Student: The target is a DUF3833 domain-containing protein from Pseudomonadota.

Target sequence: MDINDFRDTQPELDIHDYFQGELRAWGIVENRSGVATRQFTVDMVGRLEGDTLVLEEDFEYADGETDRRVWRIRKEGEHRYVGTAGDVIGEARGEARGRAFHWEYKVDLKVGDSTYRVAFDDWMYRQEDDVVINRATITKWGFEVARVTVVFQKRDS

Starting minibinder: ESKKIKKLEKIMKLDDEEFEEFIDDLVKYVAKKKKAEGGGEALTEDEAREYVKAYFREAEALFFDYIFNGSPEDKRKLLEFLNQ

The predicted pose of the binder on its target:
């Protein structure tokens, strides 16, 4: 799937515009058979520090586990983005076109007391002004191990 | 049985580069072993690599089912696969 196929689609997804302020998200993780194996919510607050979006994410899993991630995301040109976070290896690099955003990154995924390095292939699609649907594929060693679906909603729209 | 899952856990902590290095060594072993056992044509390294990668593709799917969900059925399926 090519991000350029979404050029000129609406509503336009600008990461710094959409993720600024307070948001909430609801997500599921599905295994290769399509069985929902994890469920979570995220409370999010985004703010600009200069040209950098600082996006704080507080995860709560249905089993009671919690986690926290802070993204720092800057623009590189009109439609390209670069992000870092504590669990992300190196940099995540992405592109927005029309309603769509796409990036790829690797994370050290925490499960219980262990971590497993996996790759995320993340696609986001803006629905009306306040909702984004996010679908990601998680791979390890090039093989798909899970899919994630997340719905984001702005609280201050 | 527990030992087999623990061995797989160690392998699952390999990143992509470490896994490819692990596979390179294992592929050579598998190609040599199949040649000795078959008494004829050996697997090429490419054929052995496809065989080994197919094995680990299935192992990791069952492993992540087990660690994310943790049901007795997930554990049983993983152990049955590892025991074949």
């Amino acid at each position: 799937m090519d991000i350029n196929d979404f050029r000129d689609t609406q509503p336009e997804l600008d990461i710094h515009d959409y993720f600024q302020g307070e948001l909430r998200a609801w997500g599921i993780v599905e295994n290769r058979s399509g069985v929902a194996t994890r469920q979570f919510t995220v409370d999010m607050v985004g703010r600009l520090e200069g040209d950098t979006l600082v996006l704080e994410e507080d995860f709560e899993y249905a089993d009671g586990e919690t986690d926290r991630r802070v993204w720092r995301i800057r623009k590189e040109g009109e439609h390209r983005y670069v992000g870092t976070a504590g669990d992300v290896i190196g940099e995540a690099r992405g592109e927005a076109r029309g309603r769509a955003f796409h990036w790829e990154y690797k994370v050290d995924l925490k499960v219980g007391d262990s971590t497993y390095r996996v790759a995320f292939d993340d696609w986001m699609y803006r629905q009306e002004d306040d909702v984004v649907i996010n679908r990601a594929t998680i791979t390890k060693w090039g093989f798909e191990v899970a899919r994630v679906t997340v719905v984001f909603q702005k609280r201050d729209s | 049985e527990s030992k087999k899952i623990k061995k797989l856990e160690k392998i699952m902590k390999l990143d992509d580069e470490e896994f490819e290095e692990f596979i390179d060594d294992l592929v050579k072993y598998v190609a040599k072993k199949k040649k000795a056992e078959g008494g004829g044509e050996a697997l090429t390294e490419d054929e052995a690599r496809e065989y080994v990668k197919a094995y680990f593709r299935e192992a990791e799917a069952l492993f992540f089912d087990y660690i994310f969900n943790g049901s007795p059925e997930d554990k049983r399926k993983l152990l049955e696969f590892l025991n074949q």

Tutor: All structures and binding effects discussed here are predicted, not measured.

Student: What does D15R/D16L/F19Q/F68E do to the binder in the first round?

Tutor: It is predicted to be strongly deleterious, leaving no reliable binding mode. In the starting binder, D16 forms a salt bridge with target K106, F19 rests on target W141, and F68 lies against target R38 and L109. Losing that charge pair and both aromatic rings could matter, as could reversing the charge of loop residue D15, but the effects cannot be separated.

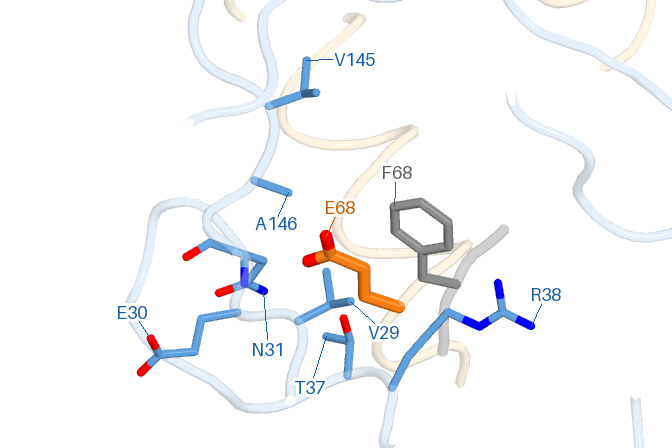
F68E overlaid on the earlier pose near target T37 and R38, with the old side chain gray, the new one orange and target residues blue. In every panel, a dashed line is a polar contact in that particular model; some don't hold up in repeat predictions, and the text doesn't count them.

Student: What about I11M/F19I/I67L/F68L?

Tutor: The modelled interface deteriorates sharply from the start. Binder I19 and L67 keep their predecessors' partners, but M11 only grazes target W141, and L68 loses the close packing against target R38 and L109. All four remain hydrophobic, which suggests that shape matters too.

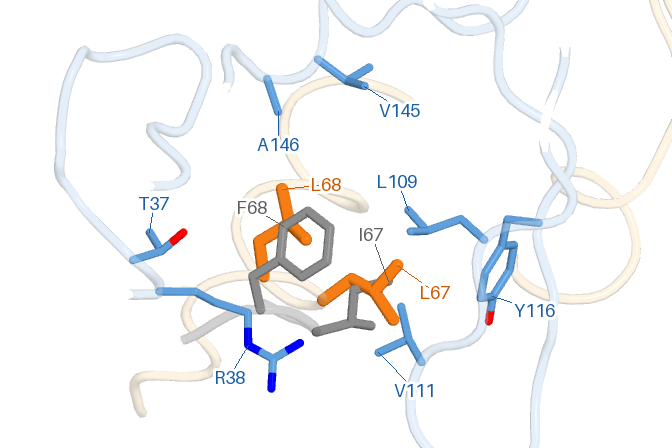
F68L and I67L beside target R38, L109, V111 and Y116.

Student: And L14Y alone?

Tutor: It is predicted to be neutral, so the starting design remains the current lead. This loop position makes backbone hydrogen bonds to target K140 and W141 with either side chain, which may explain the tolerance.

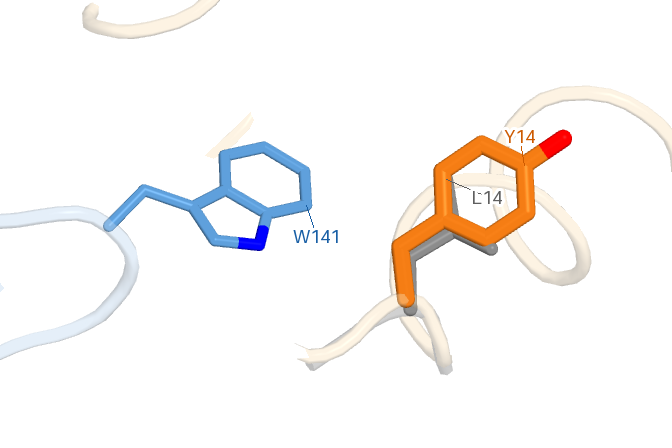
L14Y next to target W141.

Student: How does the neighbouring D15L fare?

Tutor: It is far inferior by the score, and the binder can no longer be placed with confidence. D15 only brushes target R117 and W141, so its contacts do not explain this. Aspartate might support the loop's shape or offer a favourable charge near the arginine.

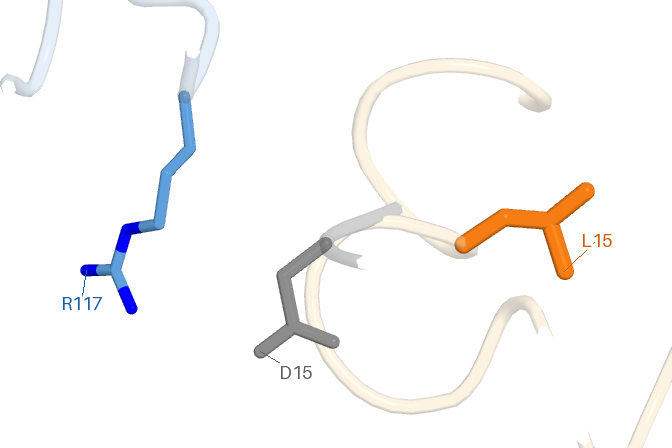
D15L overlaid on the earlier pose near target R117.

Student: What happens with M12W/D15Y/F63I/D65S?

Tutor: The set is predicted to be highly deleterious, again with no dependable pose. It replaces M12, which sits against target Y116 and W141, F63, also against Y116, and D65, hydrogen-bonded to target N31. Tryptophan may be too bulky, but the previous round suggests that losing D15 could be enough.

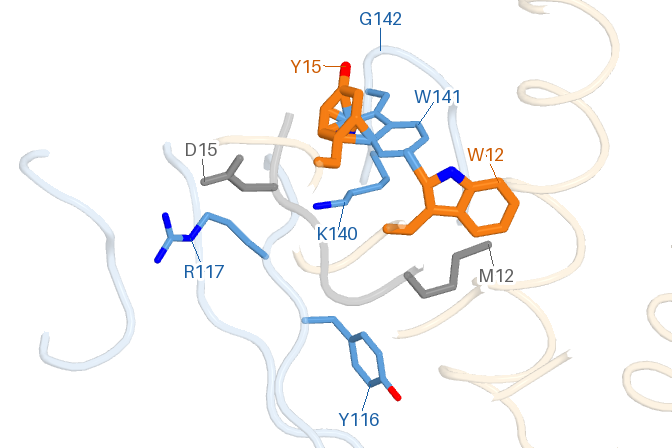
M12W and D15Y among target Y116, R117, K140 and W141.

Student: And M12A by itself?

Tutor: The modelled interface deteriorates. Alanine at this helix 1 position keeps the contact with target Y116 and the backbone hydrogen bond to target K140, but cannot reach W141. Binder D16 and F56 also lose their contacts with that tryptophan, so methionine's length probably helps organise the patch.

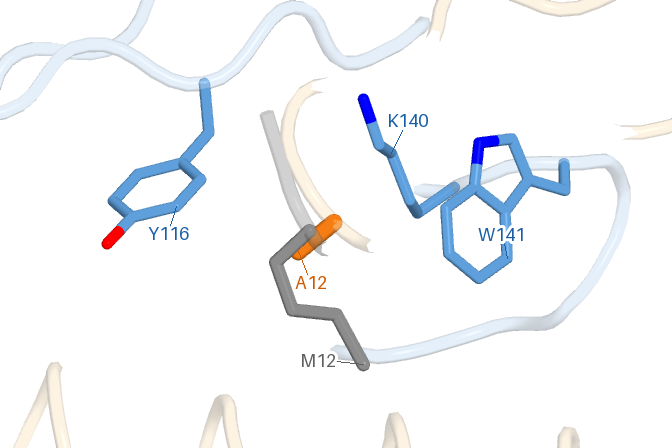
M12A with target Y116, K140 and W141.

Student: What does D65K do?

Tutor: The score is essentially unchanged, and the mutation is not kept. D65 in helix 3 hydrogen-bonds to target N31, whereas lysine finds no lasting partner. That bond appears dispensable.

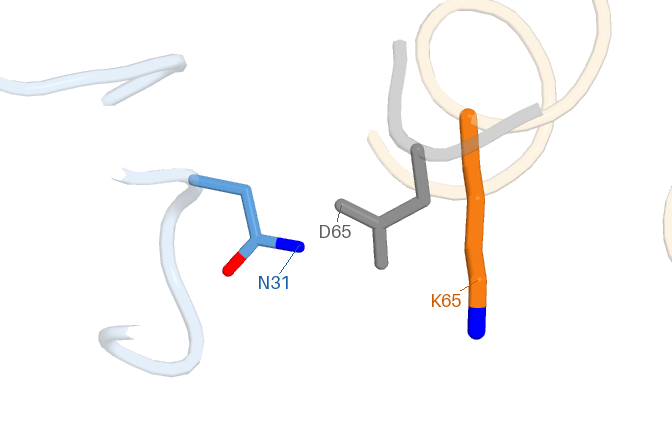
D65K near target N31.

Student: And K53E, in the same helix?

Tutor: It is inferior by the score. Both side chains lie against target F143, but binder D16 and F56 lose their contacts with target W141. The cost may be indirect, since the local contact does not account for it.

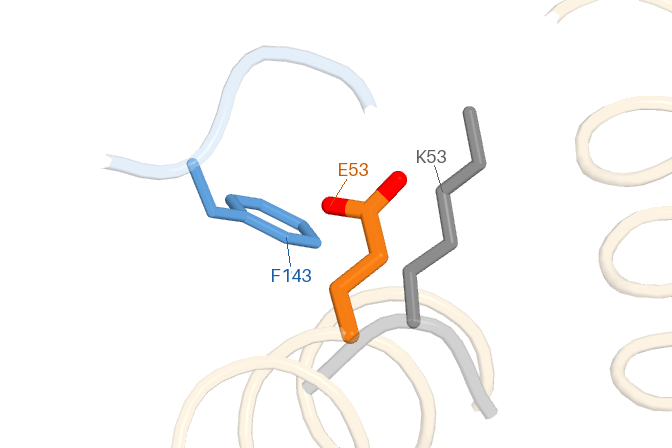
K53E beside target F143.

Student: How does L14Y/R57E/F68M/L79D compare?

Tutor: The modelled interface improves, and this becomes the current lead. Binder R57 sits close to target R32, positive against positive. Glutamate removes that repulsion while still resting on target F143, a plausible source of the gain, though no round isolates it. Y14 keeps the backbone bonds, and D79 in helix 4 has no stable target contact. M68 only skims target R38, L109 and V111, while binder N69 gains packing against target T37. Some contacts with target W141 and Y116 are lost despite the gain.

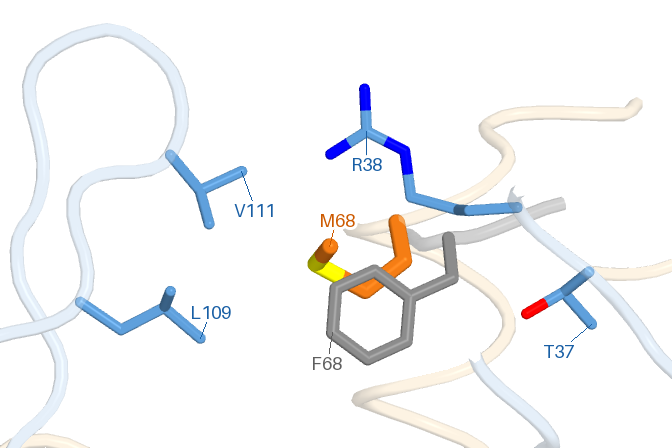
F68M with target T37, R38, L109 and V111.

Student: What does K13Y do on that background?

Tutor: It is predicted to be strongly deleterious. In the current lead, K13 hydrogen-bonds to target S114 and lies along Y116. Tyrosine contacts target S114, T115 and Y116 but lacks the hydrogen bond. Broader packing apparently cannot replace what the flexible, charged lysine offers.

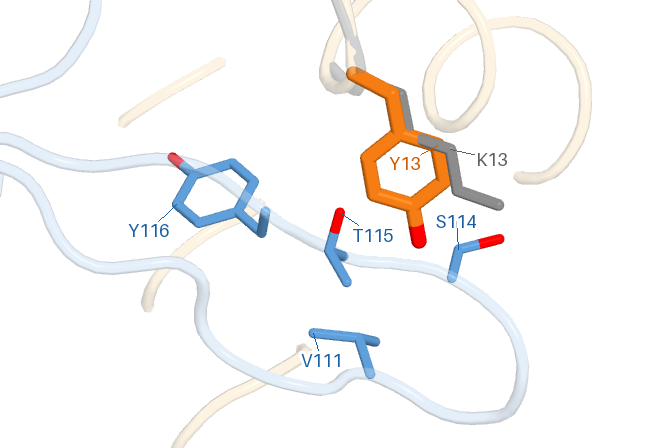
K13Y alongside target S114, T115 and Y116.

Student: And E60A?

Tutor: This one is predicted to be beneficial and is carried into the current lead. E60 in helix 3 presses against target K140, F143 and V145, while alanine only just reaches V145. Binder F56 regains target W141 and binder F64 regains target Y116, although binder E9 loses its hydrogen bonds to the target. Removing a charge from a largely hydrophobic patch may let those rings settle.

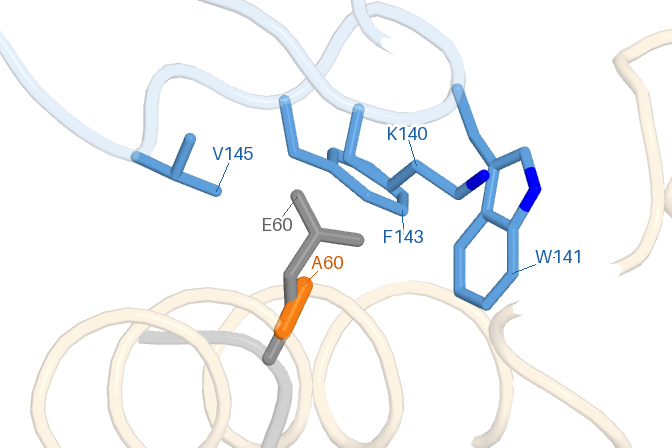
E60A among target K140, W141, F143 and V145.

Student: What comes of E9Q/E57V/E58D/I67V?

Tutor: It is far inferior to the current lead by the score, with no trustworthy placement. In that lead, E57 and E58 both form salt bridges with target R32, and I67 sits against target V111 and Y116. Removing one acid, shortening the other and trimming the isoleucine could each contribute.

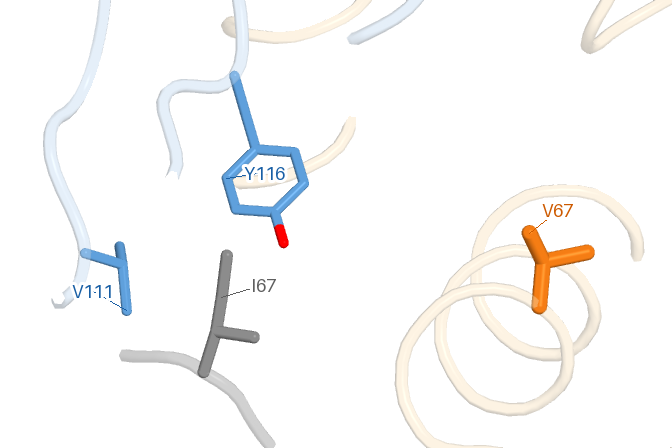
I67V overlaid on the earlier pose near target V111 and Y116.

Student: How about D16K/F19Y/K53V/F56M?

Tutor: The modelled interface deteriorates greatly. K16 cannot make aspartate's salt bridge with target K106, Y19 keeps target W141 but loses F143, and M56 gives up phenylalanine's packing on W141. V53 has no persistent contact. Lost charge pairing and thinner aromatic packing are both plausible causes.

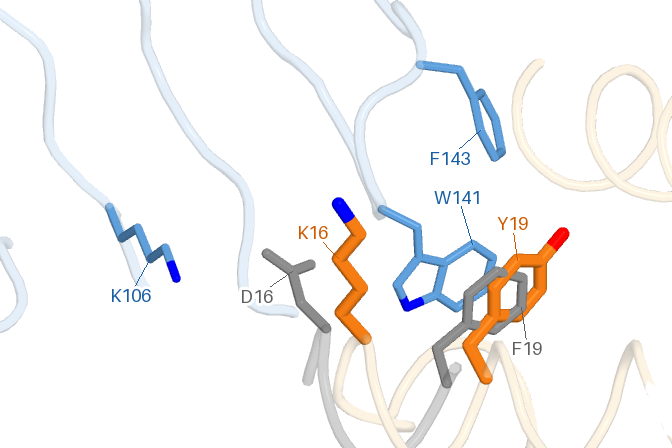
F19Y and D16K with target K106, W141 and F143.

Student: And E9Y/I11M/A60I/F63E?

Tutor: The combination is predicted to be severely deleterious. Y9 gains a hydrogen bond to target S114, and I60 contacts target K140, W141, F143 and V145. However, binder positions 13 and 63 no longer pack against target Y116, and F56 loses target W141. Refilling position 60 may displace its neighbours, and glutamate probably replaces the F63 ring poorly, but neither is tested alone.

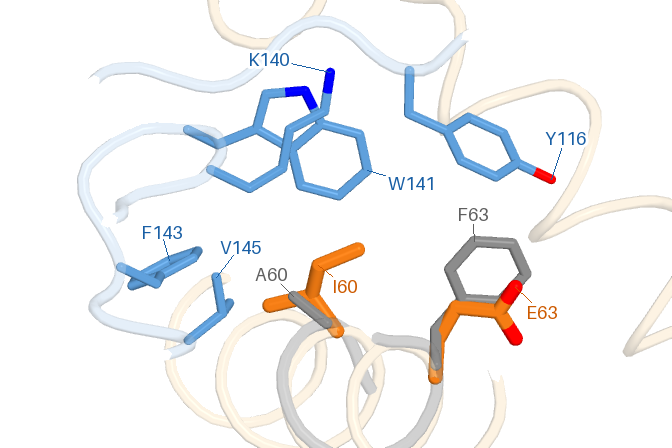
A60I and F63E near target Y116, W141, F143 and V145.

Student: What about M12A/F56S/E58R/F64I?

Tutor: By the score it is much inferior. A12 and S56 lose target W141, R58 loses the salt bridge with target R32, and I64 keeps target K140 and V145 but not Y116 or V118. The backbone bonds of binder Y14 also disappear. M12A is unfavourable alone in an earlier round, but its share here is unknown.

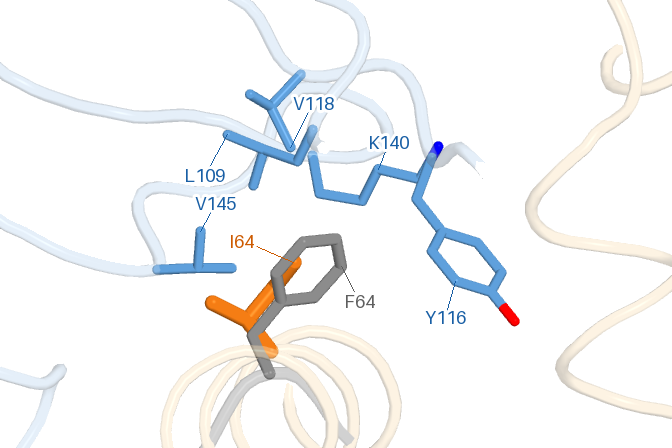
F64I with target Y116, V118, K140 and V145.

Student: Which design is best overall, and what does this target want?

Tutor: The best carries L14Y/R57E/E60A/F68M/L79D. It is far superior to the start by the score, and its interface is predicted with confidence.

Final sequence: ESKKIKKLEKIMKYDDEEFEEFIDDLVKYVAKKKKAEGGGEALTEDEAREYVKAYFEEAAALFFDYIMNGSPEDKRKLDEFLNQ

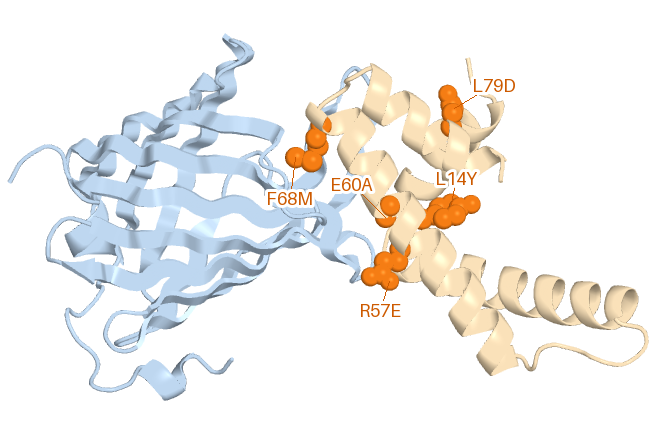
The final complex, with the target pale blue, the binder pale orange and side chains that differ from the start as orange spheres.

Tutor: The predictions favor hydrophobic cover for the target's aromatic residues: binder I11, M12, F19 and F56 around target W141, and binder F63, F64 and I67 against target Y116. They favor a long methionine at binder position 12, lysine at 13 reaching target S114, and a small alanine at 60. Position 14 bonds through its backbone and accepts leucine or tyrosine, while 65 tolerates lysine.

They also favor acids facing the target's positive charges, with binder D16 at target K106 and binder E57 and E58 at target R32. That evidence, like the case for the phenylalanines, comes from combined mutations. They argue against replacing binder D15, shortening M12, or introducing tyrosine at 13 or glutamate at 53, and against adding contacts at the expense of the packing around target W141 and Y116.